Designing a minibinder against a Chloroflexota (2Fe-2S)-binding protein

The surface covered by this binder consisted mostly of loops, rich in cysteines and aromatic side chains, with acidic helical residues at one edge. It belonged to a (2Fe-2S)-binding protein from a Chloroflexota bacterium. All structures and binding outcomes described here were computed predictions, not measurements.

Target sequence: MQDDDQNILCFCEWITRDEIIAAIPHVRDLKELRQTTRACVTCFGCEGDLDDLVAEHGHKFGTALG

Starting binder, 88 residues: SPIPGAKVTGEITKKKLHLDVTVRLFIGGVLVKTVTQKVNDQESYKKLVADAQEIAAFLSEEGLKKLKAIMKDVSDNLREVLKAIKEN

The binder met this surface with two helices. From helix 1, Gln42 and Tyr45 lay against the target loop carrying Phe11, Cys12 and Trp14, while Val49, Ala52 and Gln53 touched target Phe44. Helix 2 covered the same aromatic rings and brought Lys68, Lys72 and Arg79 up to the target's acidic edge. Each round made one replacement in the running best, which at first was the starting design.

Round 1. Leu78Asn, in binder helix 2, ranked far worse than the starting design. Both side chains touched target Phe11, and binder Gln53 even gained a hydrogen bond to the backbone of target Thr42. The likely cost was chemical, since a polar amide is a poor substitute for hydrocarbon against a phenyl ring.

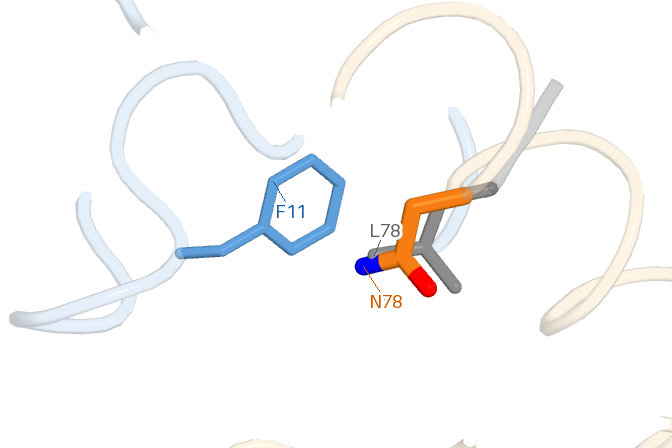
Leu78Asn beside target Phe11, with the old side chain in gray, the new one in orange and the target in blue. These views use one predicted model apiece and draw its polar contacts as dashes; the discussion ignores those that don't recur across predictions.

Round 2. Arg79Leu, also in helix 2, was expected to reduce affinity and was set aside. Arginine had touched target Phe11, hydrogen-bonded to the Ile8 backbone and formed a salt bridge with Asp49. Leucine rested against target Asn7, Ile8 and Phe11 but could make neither polar bond. Binder Lys72 also lost its packing against target Asp49 and its salt bridge to Asp52. In this setting, the losses apparently outweighed the new packing.

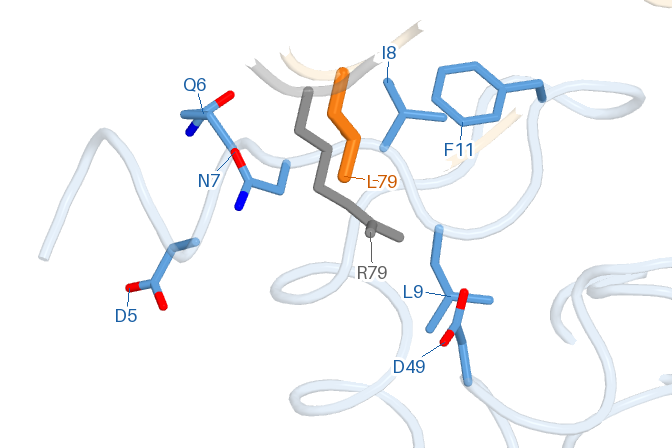
Arg79Leu with target Asn7, Ile8, Phe11 and Asp49.

Round 3. With Leu78Ile, the binder ranked worse, so leucine stayed. Isoleucine kept the contact with target Phe11, and the contacts alone did not explain the drop. Its branch close to the backbone may have suited the helix, or the ring, less well.

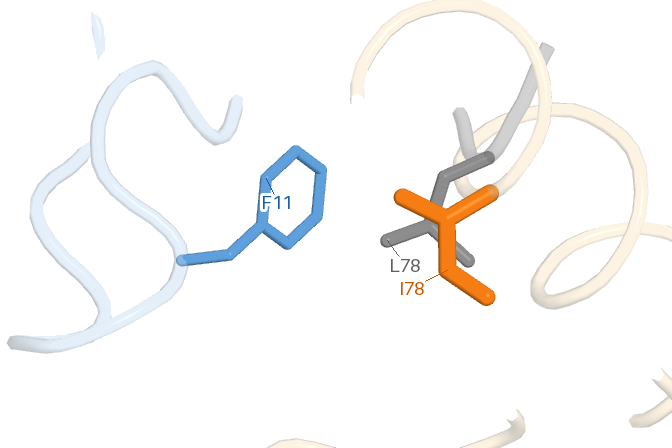
Leu78Ile next to target Phe11.

Round 4. Ser75Asp, in helix 2, was expected to enhance affinity and became the running best. Serine had touched only target Phe11, whereas aspartate also reached Gly45. Binder Ala56 and Leu64 joined the cluster around target Phe44, while Lys72 gave up its packing against target Gly48 and Asp49 and its salt bridge to Asp52. A closer fit around the target's Phe44 loop was a plausible source of the gain.

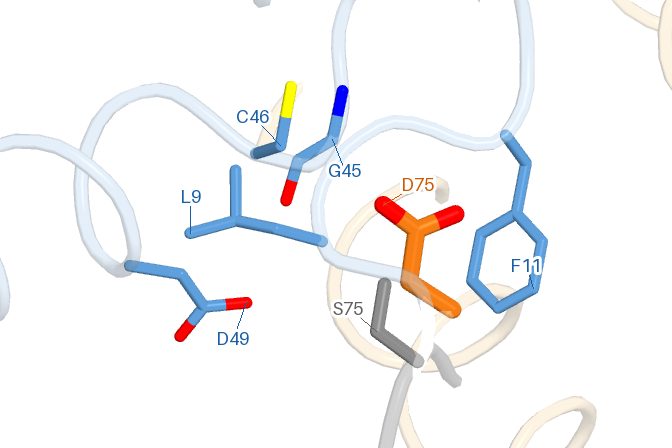
Ser75Asp among target Phe11, Gly45, Cys46 and Asp49.

Round 5. Gln53His, in helix 1, ranked better and was carried forward together with Asp75. Histidine preserved glutamine's contact with target Phe44 and added a hydrogen bond to the backbone of Thr42. Its ring probably suited the site because it could pack against an aromatic neighbor while presenting a polar nitrogen to the loop.

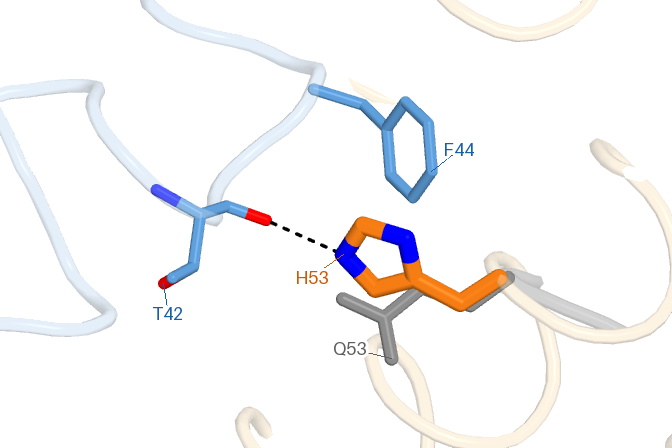
Gln53His with target Thr42 and Phe44.

Round 6. Leu78Phe left predicted affinity about the same and was not kept. The larger side chain reached target Trp14 as well as Phe11, and new contacts elsewhere included a hydrogen bond from binder Gln42 to the Phe11 backbone. The position seemed to have room for a ring, but more contacts did not make a better design.

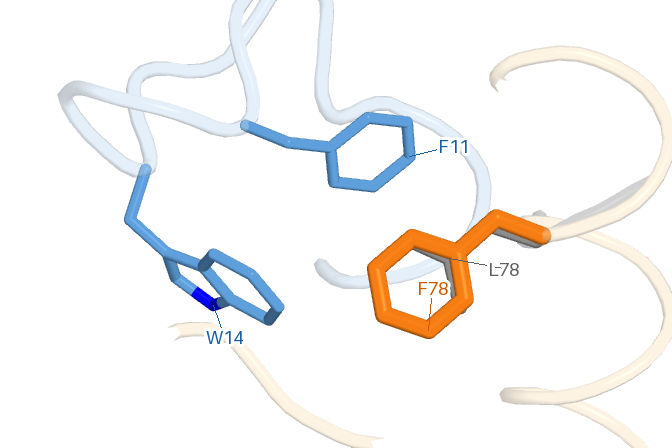
Leu78Phe beside target Phe11 and Trp14.

Round 7. The replacement Asp75Gln ranked worse than the running best. Glutamine retained the contacts with target Phe11 and Gly45, added Cys46 and hydrogen-bonded to the Phe44 backbone. Despite further gains along helix 1, binder Val49 lost contact with target Phe44, and Lys68 lost its salt bridge to target Glu47. The longer side chain may have made its own contacts at the expense of the wider fit.

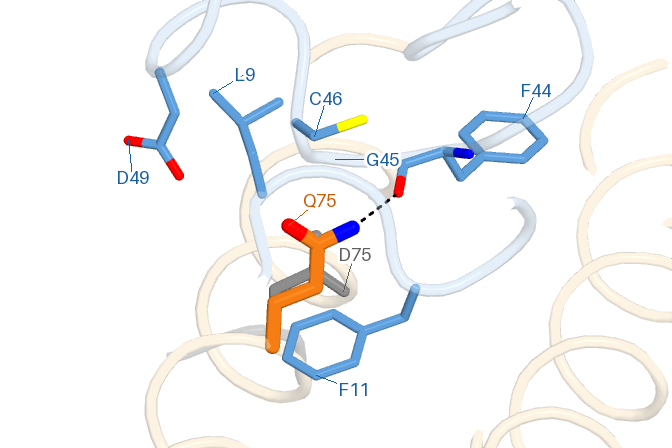
Asp75Gln with target Phe11, Phe44, Gly45 and Cys46.

Round 8. Lys72Asp, in helix 2, was expected to reduce affinity sharply, and lysine was retained. Both residues touched target Gly45, but the salt bridge to target Asp49 gave way to two negative charges close together. Repulsion in place of attraction was the likely cause, although binder Leu64 also came away from target Phe44.

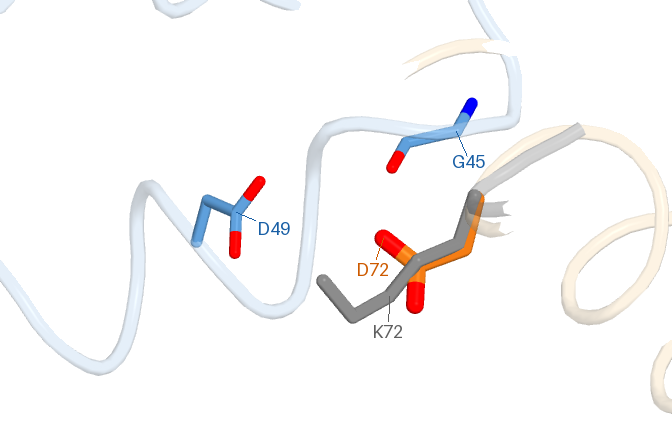
Lys72Asp near target Gly45 and Asp49.

Round 9. Arg79Leu, now made alongside Asp75 and His53, ranked better and entered the running best. Leucine gave up arginine's hydrogen bonds to the backbone of target Ile8 and Leu9 and its salt bridge to Asp49, and simply lay against Asn7 and Phe11. The same replacement had hurt in round 2, so its effect depended on one or both of the intervening changes. Perhaps the adjusted interface favored a compact nonpolar group over a flexible charge that was costly to strip of water, though the contacts did not settle this.

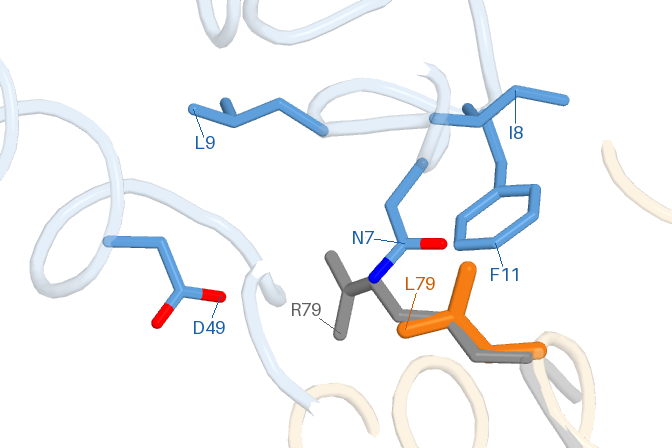
Arg79Leu among target Asn7, Ile8, Leu9, Phe11 and Asp49.

Round 10. Asp75Gln, repeated with Leu79 present, ranked far worse. Glutamine again reached target Cys46 and hydrogen-bonded to the Phe44 backbone, but this time it lost Gly45. The salt bridge between binder Lys68 and target Glu47 disappeared once more. Both attempts suggested that the shorter, charged aspartate fitted better, and it stayed.

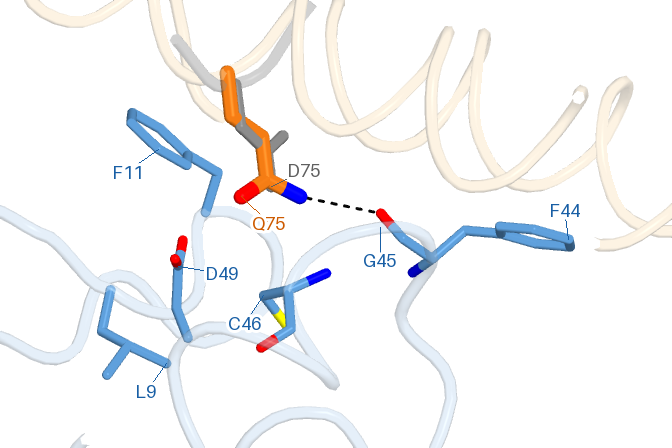
Asp75Gln beside target Phe11, Phe44, Gly45 and Cys46.

Round 11. Asp73Lys, in helix 2, made no appreciable difference to the ranking and was not adopted. Neither residue had a lasting contact with the target, although binder Leu79 picked up one with target Ile8. The charge reversal was probably tolerated because this position, unlike its neighbor 72, lay outside the interface.

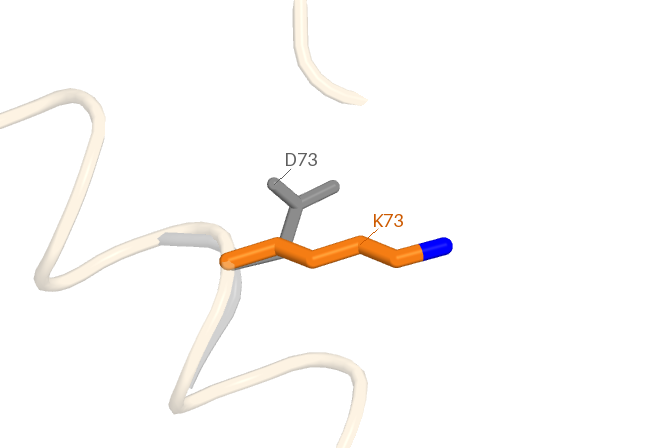
Asp73Lys, with no target residue near enough to be drawn.

Round 12. For Tyr45Trp, in helix 1, a large reduction in affinity was expected. Tyrosine had nestled against target Phe11, Cys12 and Cys43, spanning two loops. The variant could not be placed reliably on the target, so its contacts were unknown. The bulkier indole may have been unable to reproduce tyrosine's fit or its polar tip.

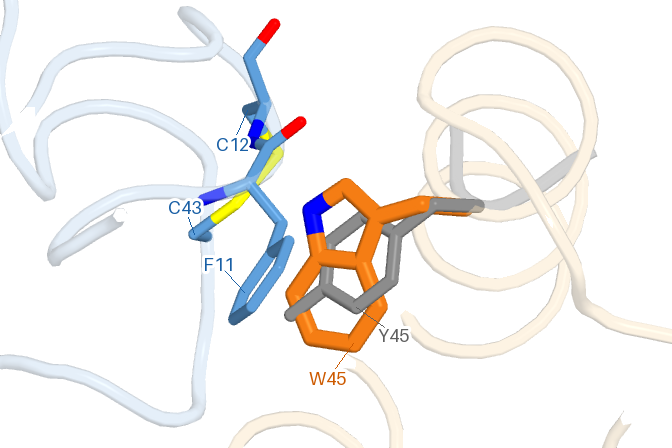
Tyr45Trp laid onto the earlier design's pose, with target Phe11, Cys12 and Cys43.

Round 13. Lys72Leu ranked far worse and was discarded. Leucine touched target Gly45 but could not form the salt bridge to Asp49. Binder Leu64, Lys68 and Asp75 also lost their respective contacts with target Phe44, Glu47 and Gly45. Since a neutral residue had now failed here as well as an acidic one, the positive charge itself appeared to matter.

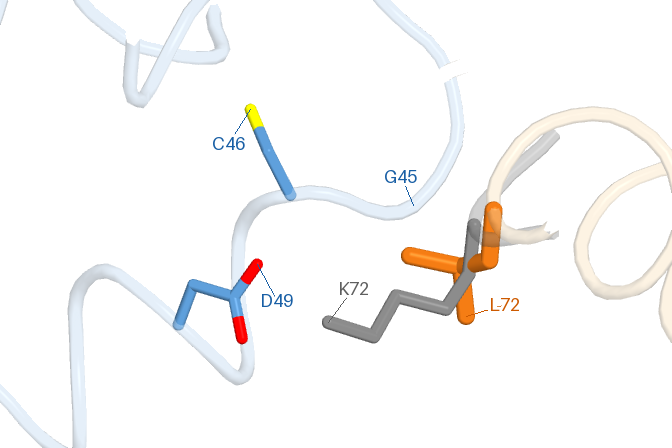
Lys72Leu with target Gly45, Cys46 and Asp49.

Round 14. Tyr45Phe was expected to reduce affinity greatly, so tyrosine remained. Only a hydroxyl was removed from the ring that had met target Phe11, Cys12 and Cys43, yet no dependable bound arrangement emerged. Excess bulk therefore could not explain both results at this position. They pointed to a need for the whole phenol group, although the running best showed no hydrogen bond from it to the target.

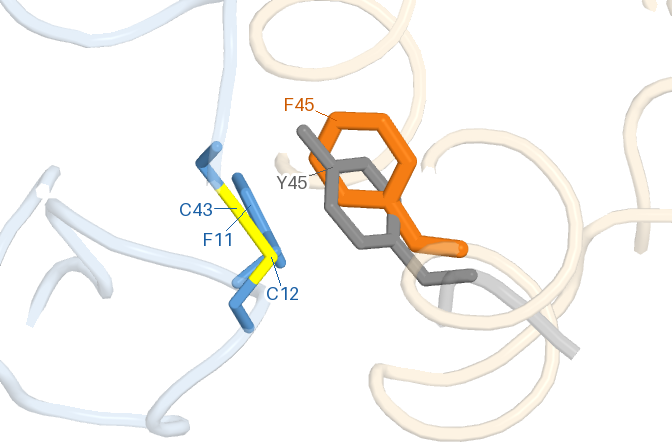
Tyr45Phe superimposed on the earlier design's pose, beside target Phe11, Cys12 and Cys43.

Round 15. Asp41Asn, in a binder loop, ranked about level with the running best, which stayed unchanged. Both side chains only grazed target Trp14, so the charge at this peripheral site seemed to matter little.

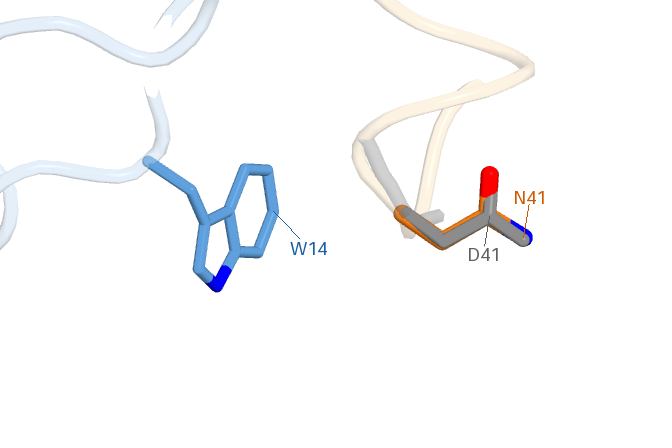
Asp41Asn near target Trp14.

Round 16. After Lys68Arg, in helix 2, expected affinity was essentially unchanged, and lysine was kept. Arginine still lay against target Phe44 but lacked the salt bridge to Glu47, and binder Leu64 lost its Phe44 contact. That bridge thus appeared dispensable here, which cautioned against blaming its loss alone for the results of rounds 7, 10 and 13.

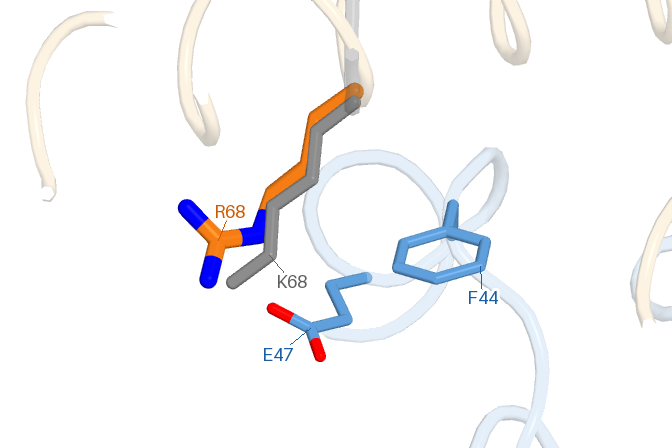
Lys68Arg with target Phe44 and Glu47.

The best design overall was the one from round 9, combining Ser75Asp, Gln53His and Arg79Leu. It ranked far better than the start, and its interface was predicted with confidence.

Final binder sequence: SPIPGAKVTGEITKKKLHLDVTVRLFIGGVLVKTVTQKVNDQESYKKLVADAHEIAAFLSEEGLKKLKAIMKDVDDNLLEVLKAIKEN

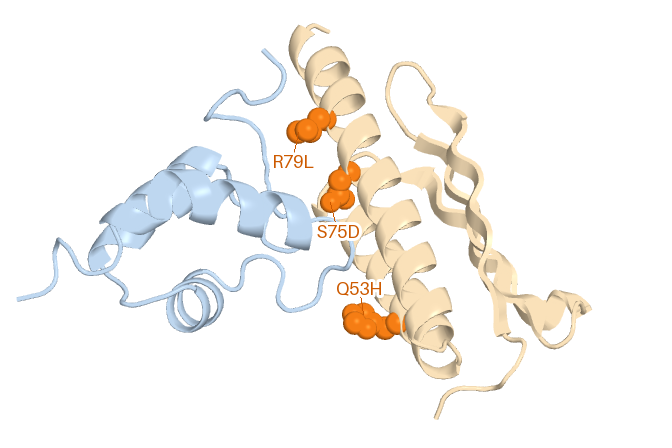
The final complex, with the target in pale blue, the binder in pale orange and the side chains that differ from the start as orange spheres.

Against this target, the predictions favored a binder that covered two aromatic patches. Target Phe44 was surrounded by binder Val49, Ala52, His53, Ala56, Leu64, Leu67, Lys68 and Met71, a largely nonpolar set in which histidine also bonded to the target backbone. Target Phe11 was covered by binder Tyr45, Asp75, Leu78, Leu79 and Leu82, with Gln42 and Leu82 against target Trp14.

The preferred binder side chains were tyrosine at 45, histidine at 53, a positive lysine at 72 facing target Asp49, and a short aspartate at 75. Position 78 accepted leucine or phenylalanine, and leucine was favored at 79 once Asp75 and His53 were present. The predictions argued against tryptophan or phenylalanine at 45, loss of the positive charge at 72, glutamine at 75, and a polar or beta-branched residue at 78, while the replacements tried at 41, 68 and 73 made little difference.